Student: The target is UPF0235 protein J4207_02710, from the DPANN group.

Target sequence: MNLPIKNNILEVKVVPNASKTENVSIENNIVKVRIAAPPDKNKANVELLKFLKKEFGLKFKIKSGATSREKVLELVSE

Starting minibinder: SEEEAEREIQRLARVIERLIERGELNERAFKRELRRFARRLKRRLGLSDKEVLNAAAEFMRRYAELIVPHMSSEDALRNAYAEVIVEVLDE

Predicted starting complex, target first:
Amino acid sequence: MNLPIKNNILEVKVVPNASKTENVSIENNIVKVRIAAPPDKNKANVELLKFLKKEFGLKFKIKSGATSREKVLELVSE
Amino acid sequence: SEEEAEREIQRLARVIERLIERGELNERAFKRELRRFARRLKRRLGLSDKEVLNAAAEFMRRYAELIVPHMSSEDALRNAYAEVIVEVLDE
Repeated sequence: MNLPIKNNILEVKVVPNASKTENVSIENNIVKVRIAAPPDKNKANVELLKFLKKEFGLKFKIKSGATSREKVLELVSE
Repeated sequence: SEEEAEREIQRLARVIERLIERGELNERAFKRELRRFARRLKRRLGLSDKEVLNAAAEFMRRYAELIVPHMSSEDALRNAYAEVIVEVLDE
């Protein structure tokens, strides 16, 4: 699965408090991710960035929406 | 242990408060101190990744409102937090 990154930007919708961090689906270039974390926005953000790094090998930072389920992520150049 | 994590949370809070008093708190300073905190928990105290994450999240729950005014935005603060914790947990 290739993430719909455009101009180093990925749009994500997070569903927290899932039993497992799993399954990415794509709808209208928005990536939906279920996050296995309690409804703590800081923990959910860490889990999201870890998951994307582990599953896709890509390092992201949060450009906007850190306290929102709808987030704009930016690909980090190493 | 929970006691060790609590002591480190209080230590970080005192450092952050001093930086605020000196007008020296910004994103760079916050990331530096949070990185030191998370590394001490993981490397020196031997806490699990879950314990490190829990302690860092607890620090944020208690002190984010104090810190936000010294960042460019709440999003910037929470991104800085997430970047550091992911970095340390990957080490």

Tutor: Every structure here, and every gain, loss or neutral effect, is a computational estimate rather than a measurement.

Student: Is swapping the binder's M to I at position 60 and N to V at position 79 likely to harm binding?

Tutor: Yes, the predicted harm is large, and the mutant has no reliable docking. In the baseline, M60 on binder helix 3 touches target N42. N79 on helix 4 lies against target K61 and I62 and hydrogen-bonds to the I62 backbone. Valine's side chain cannot make that bond, though either swap could be responsible.

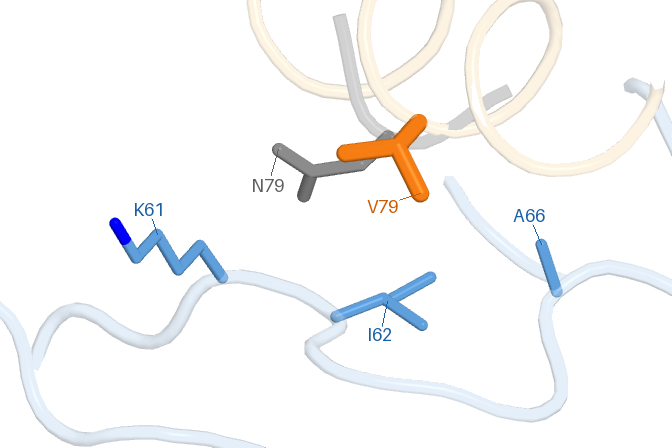
N to V at binder position 79 near target K61, I62 and A66, with the old side chain gray, the new one orange and target residues blue. Only one of the repeated predictions is pictured each time, with dashes for its possible hydrogen bonds; a bond that most other predictions lack is treated as absent in the text.

Student: How does A to Y at position 57, with R to S at position 78, compare with the baseline?

Tutor: It probably falls far short, and its placement is uncertain. Binder A57 sits against target K43, where tyrosine may be too bulky. Binder R78 hydrogen-bonds to target N42 and rests on the loop at A66 and T67, a span serine is unlikely to cover.

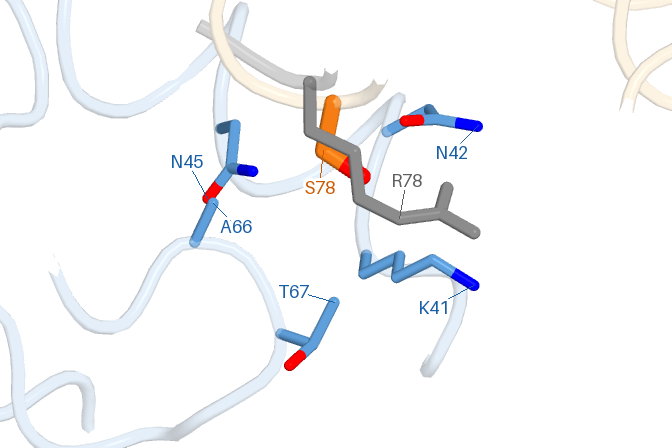
R to S at binder position 78, with target K41, N42, A66 and T67.

Student: Are N to Q at position 54 and A to N at position 57 neutral for binding?

Tutor: No, they are predicted to be very detrimental. Both original residues meet target K43, N54 through a hydrogen bond and A57 through packing. No dependable complex emerges, perhaps because enlarging both crowds that lysine.

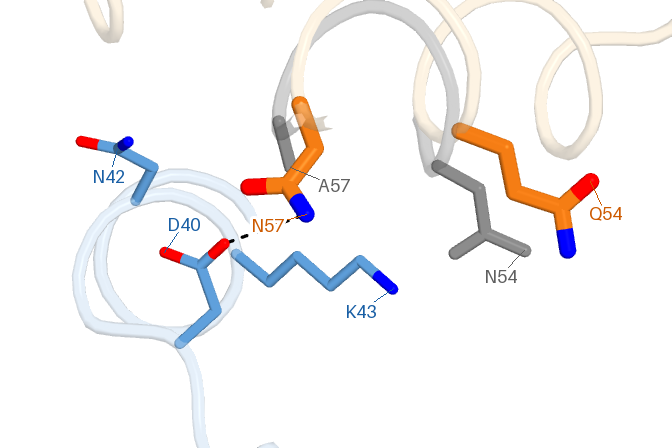
N to Q at binder position 54 and A to N at 57, with target D40, N42 and K43.

Student: Is V to L at position 68, with R to L at position 78, an upgrade?

Tutor: No, a predicted downgrade. Binder position 68 stays clear of the target. L78 keeps target A66 and T67 and adds K41, but gives up the hydrogen bond to N42. Elsewhere, binder D75 trades packing against target S64 for a bond to the T67 backbone, V86 reaches target L49, and N79 leaves target K61. These mixed shifts don't single out a cause.

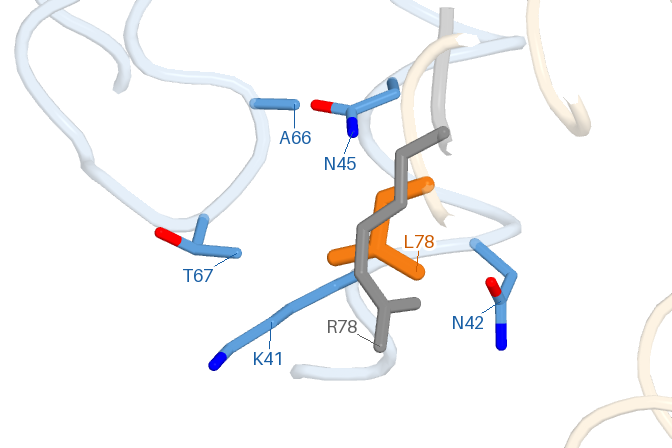
R to L at binder position 78, with target K41, N42, A66 and T67.

Student: Are N to R at position 79 and L to V at position 89 likely to hurt?

Tutor: Yes, likely badly, with no trustworthy binding mode left. Binder L89 has no lasting contact with the target, which points toward position 79. Arginine may be too long to reproduce asparagine's bond to the target's I62 backbone.

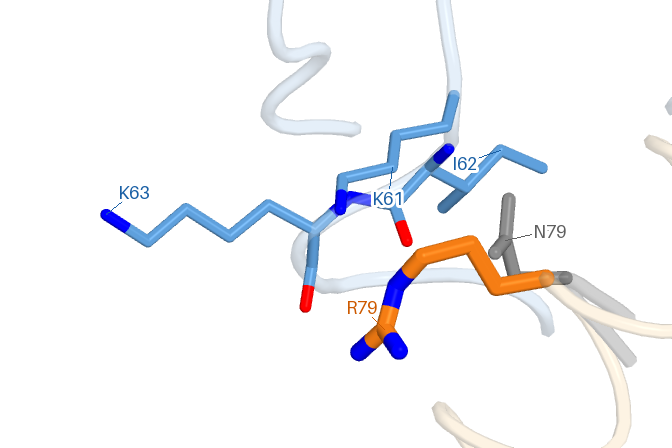
N to R at binder position 79, overlaid on the baseline pose, with target K61, I62 and K63.

Student: How do D to N at position 49 and R to N at position 61 measure up?

Tutor: They probably outperform the baseline, and this mutant replaces it. Both sit on helix 3, where position 49 stays off the target. Binder R61 had no stable contact, whereas N61 hydrogen-bonds to target N42, and binder Y81 gains a bond to the N42 backbone. Removing a positive charge near this lysine-rich surface may also help.

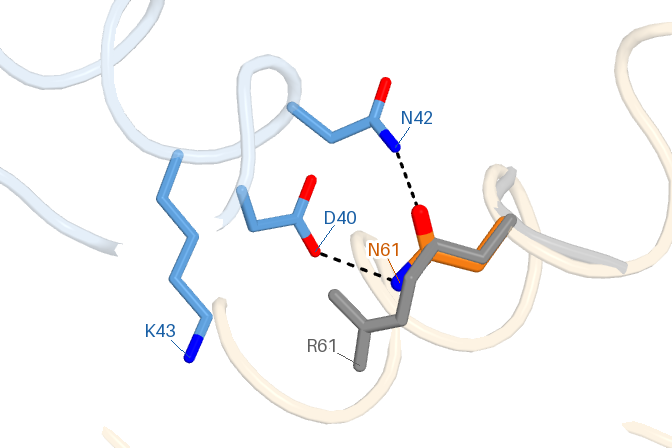
R to N at binder position 61, with target D40, N42 and K43.

Student: Is N to L at position 79, with V to M at position 86, a neutral change?

Tutor: No, the computed loss is large, and the docking becomes unreliable. Leucine is close to asparagine in size but lacks the amide that bonds to target I62. Binder V86 nestles against V46 on the target's helix, where a longer methionine might also fit poorly.

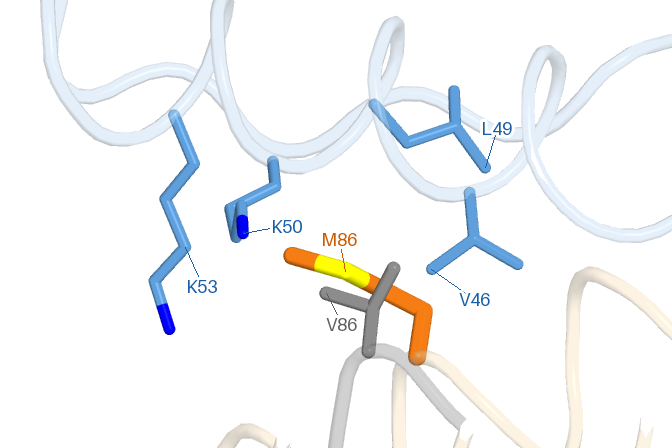
V to M at binder position 86, with target V46, L49, K50 and K53.

Student: Would L to Y at position 53 and N to M at position 61 be an upgrade?

Tutor: No, a steep predicted downgrade, without a convincing complex. Binder L53 on helix 3 covers target K43 and V46, and a tyrosine ring may overfill that spot. Methionine also cannot supply the hydrogen bond from binder N61 to target N42.

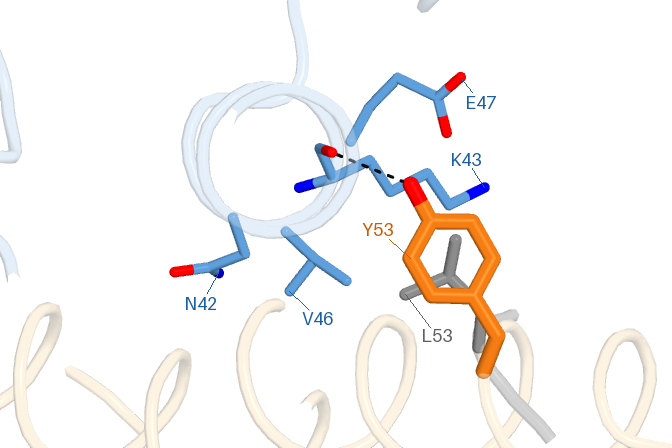
L to Y at binder position 53, with target N42, K43, V46 and E47.

Student: Should I expect harm from N to H at position 79 and V to R at position 86?

Tutor: Yes, severe harm is predicted, and the binder finds no clear seat. Histidine can hydrogen-bond, but its ring may not meet the target's I62 backbone as asparagine does. Arginine replaces a nonpolar contact to target V46 with a positive charge near target K50 and K53.

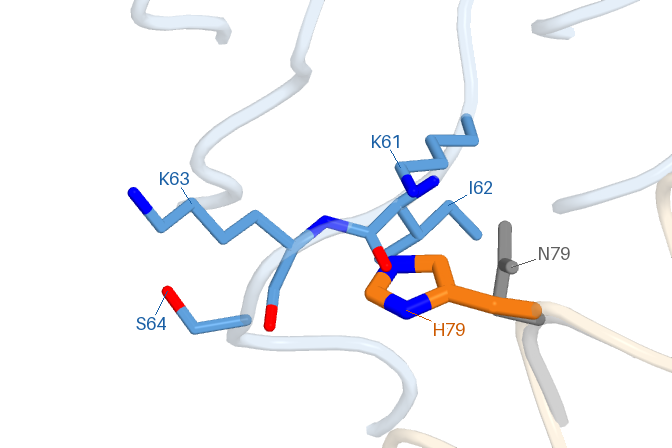
N to H at binder position 79, overlaid on the baseline pose, with target K61, I62, K63 and S64.

Student: Where does L to F at position 53, with Y to K at position 81, stand against the baseline?

Tutor: Probably far below it, with the arrangement left in doubt. Another ring replaces the leucine against target K43 and V46. Meanwhile, binder helix 4 loses the tyrosine that leans on target N42 and bonds to its backbone, and gains a charge the target's lysines may repel.

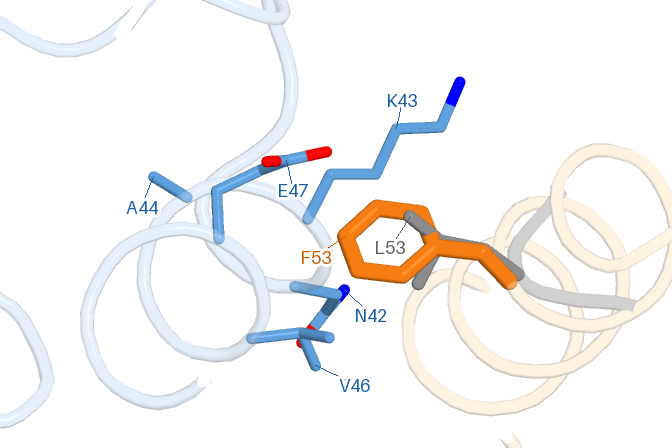
L to F at binder position 53, overlaid on the baseline pose, with target K43, V46 and E47.

Student: Do N to D at position 54 and Y to F at position 81 leave binding unchanged?

Tutor: No, they are predicted to be beneficial, and this becomes the baseline. Binder D54 turns the hydrogen bond with target K43 into a salt bridge. F81 lacks the hydroxyl that bonded to the target's N42 backbone, but its ring lies against both N42 and V46. Binder N61 also lets go of N42. Charge pairing and nonpolar packing plausibly outweigh the lost bonds.

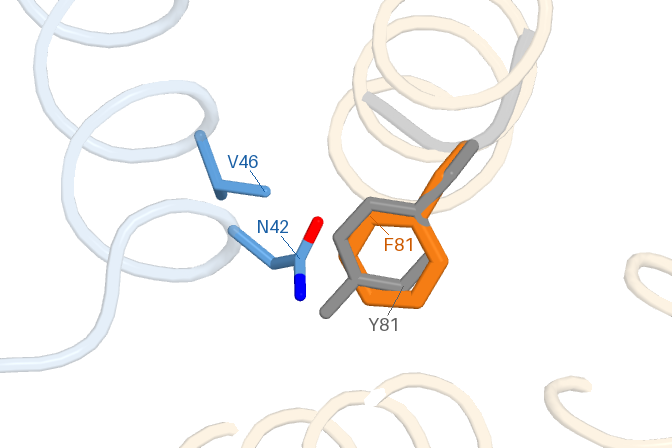
Y to F at binder position 81, with target N42 and V46.

Student: Is M to Y at position 60, with D to Q at position 90, an improvement?

Tutor: No, a major predicted downgrade. Binder Y60 touches target N42 as methionine did. Q90, at the end of helix 4, still meets target K53 but cannot form aspartate's salt bridge. That is the visible loss, although the bulkier tyrosine may contribute.

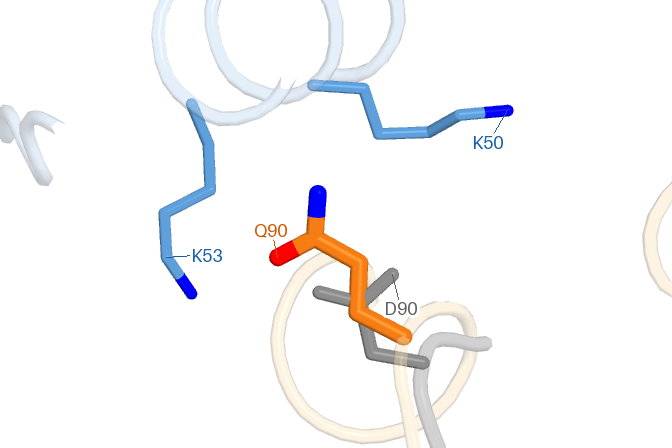
D to Q at binder position 90, with target K50 and K53.

Student: Are L to V at position 53 and D to E at position 75 likely to be harmful?

Tutor: Yes, likely very harmful, leaving no credible docking. Valine may be too short to cover target K43 and V46. Binder D75 on helix 4 tucks against target S64 and A66 and hydrogen-bonds to the backbone of G65 and A66. Glutamate keeps the charge but may overshoot that loop.

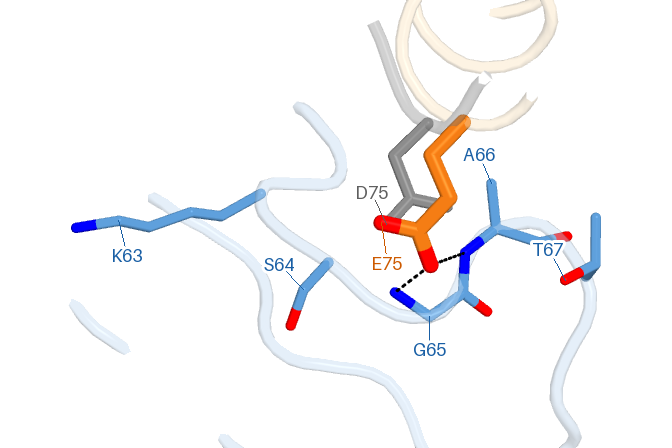
D to E at binder position 75, with target S64, G65, A66 and T67.

Student: How do M to L at position 60 and R to L at position 78 fare?

Tutor: They probably underperform the baseline. Binder L60 still touches target N42, while L78 keeps A66 but loses T67 and the hydrogen bond to N42. Changing both neighbours of N42 may leave it less well held, but neither swap can be blamed alone.

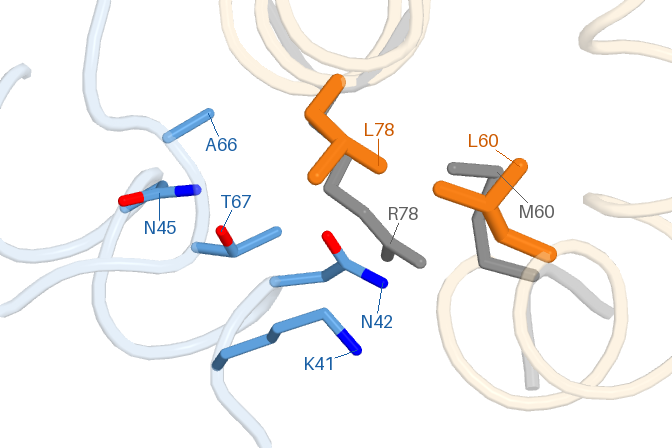
M to L at binder position 60 and R to L at 78, with target K41, N42, A66 and T67.

Student: Is D to P at position 54, with F back to Y at position 81, neutral?

Tutor: No, it is computed to be detrimental. Proline only grazes target K43, forfeiting the salt bridge, and may strain helix 3. Binder Y81 keeps the ring contacts and regains its bond to the target's N42 backbone, and A57 reaches N42. However, binder N61 loses a hydrogen bond it makes to target D40 in the baseline, and A82 parts from target N45.

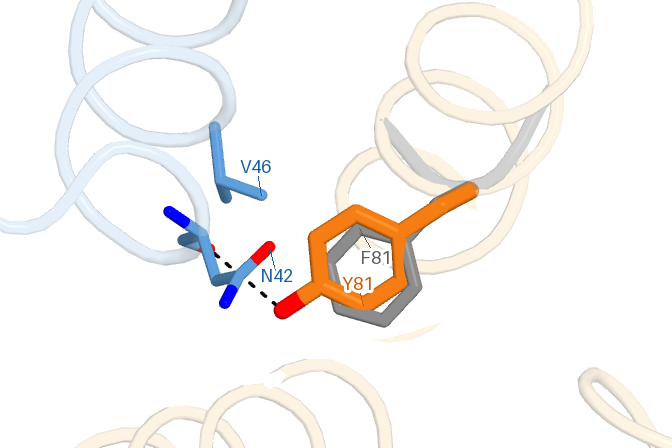
F to Y at binder position 81, with target N42 and V46.

Student: Is L to M at position 53, with F to Y at position 81, an upgrade?

Tutor: No, a predicted downgrade. Binder M53 still meets target K43 and V46, and Y81 still meets N42 and V46, this time without a hydrogen bond. The contacts don't explain the drop.

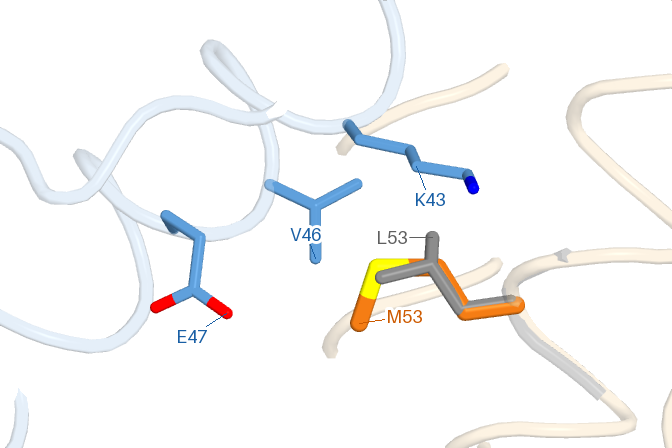
L to M at binder position 53, with target K43, V46 and E47.

Student: Would D to Q at position 75 and E to K at position 83 damage binding?

Tutor: Yes, heavily by prediction, and no firm placement remains. Glutamine is longer than aspartate and uncharged, so it may grip the target's G65 and A66 backbone poorly. Binder E83 on helix 4 lies against target K61, where another lysine would invite repulsion.

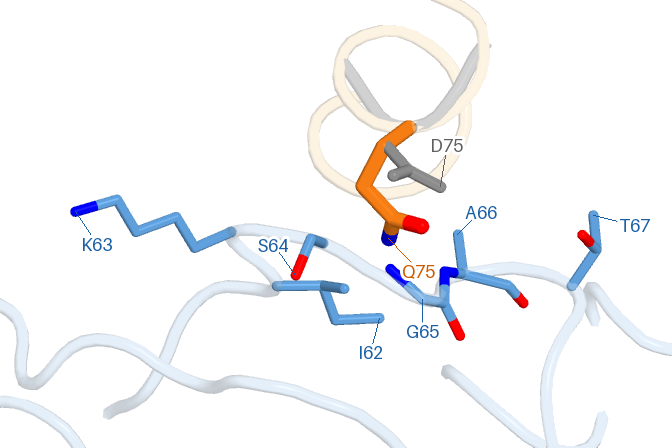
D to Q at binder position 75, overlaid on the baseline pose, with target S64, G65, A66 and T67.

Student: How does M to R at position 60, with N to D at position 79, compare?

Tutor: It probably does far worse, with no dependable fit. Arginine brings a positive charge beside target N42, between the target's K41 and K43. Aspartate has asparagine's shape but cannot donate a hydrogen bond, which may be what the target's I62 backbone needs.

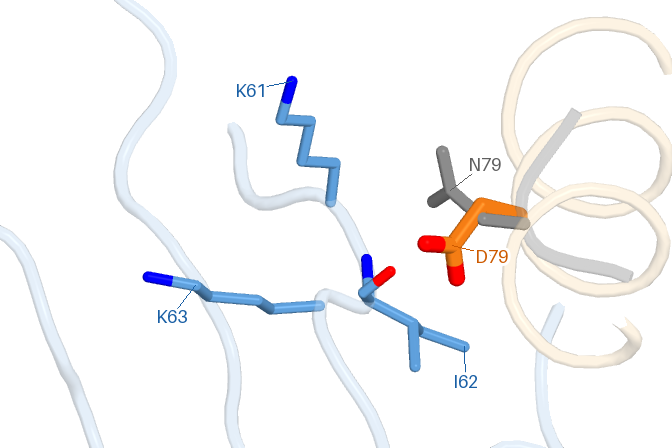
N to D at binder position 79, overlaid on the baseline pose, with target K61, I62 and K63.

Student: Are R to L at position 78 and E to M at position 83 neutral together?

Tutor: No, they are predicted to be beneficial, and both are kept. Binder L78 gives up target N42 and T67 but rests against K41 and A66, while binder E74 takes up T67. M83 lies along target K61 as glutamate did, and may suit the nonpolar stem of that lysine. L78 also appeared in two weaker mutants, so its value may depend on its partners, and M83 is never tested alone.

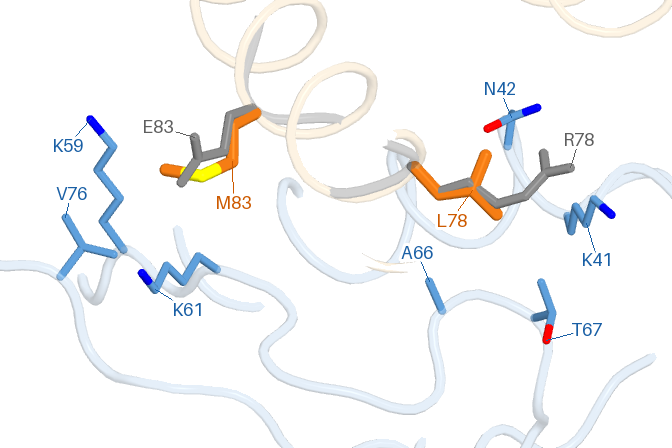
R to L at binder position 78 and E to M at 83, with target K41, N42, K61, A66 and T67.

Student: Which design comes out best overall?

Tutor: That last mutant, which is predicted to be far better than the start and has a confidently modelled interface. It carries N49, D54, N61, L78, F81 and M83.

Final sequence: SEEEAEREIQRLARVIERLIERGELNERAFKRELRRFARRLKRRLGLSNKEVLDAAAEFMNRYAELIVPHMSSEDALLNAFAMVIVEVLDE

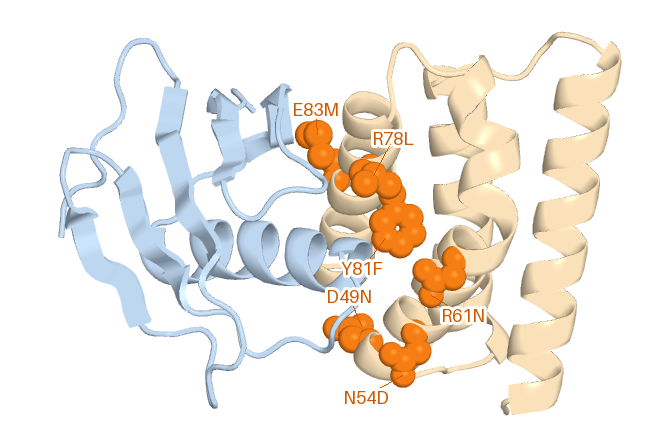
The final complex, with the target pale blue, the binder pale orange and side chains that differ from the start as orange spheres.

Student: So what does this target want from a binder?

Tutor: The predictions favor acidic side chains facing its lysines: binder D54 with target K43, D90 with K53, and E74 with K41. They also favor short polar residues that hydrogen-bond to it: binder D75 to the G65 and A66 backbone, N79 to the I62 backbone, and N61 to D40.

Around these, they favor well-fitted nonpolar packing. Binder L53, F81, I85 and V86 surround target V46, while A57 meets K43, M60 meets N42 and A82 meets N45. Binder L78 and M83 lie along target K41 and K61.

The swaps came in pairs, so individual preferences are inferences. Still, the predictions argue against replacing binder D75 or N79, even with close relatives, and against rings at position 53 or extra bulk at 57. They also discourage removing the charge at 54 or 90, and adding positive charge opposite this lysine-rich face.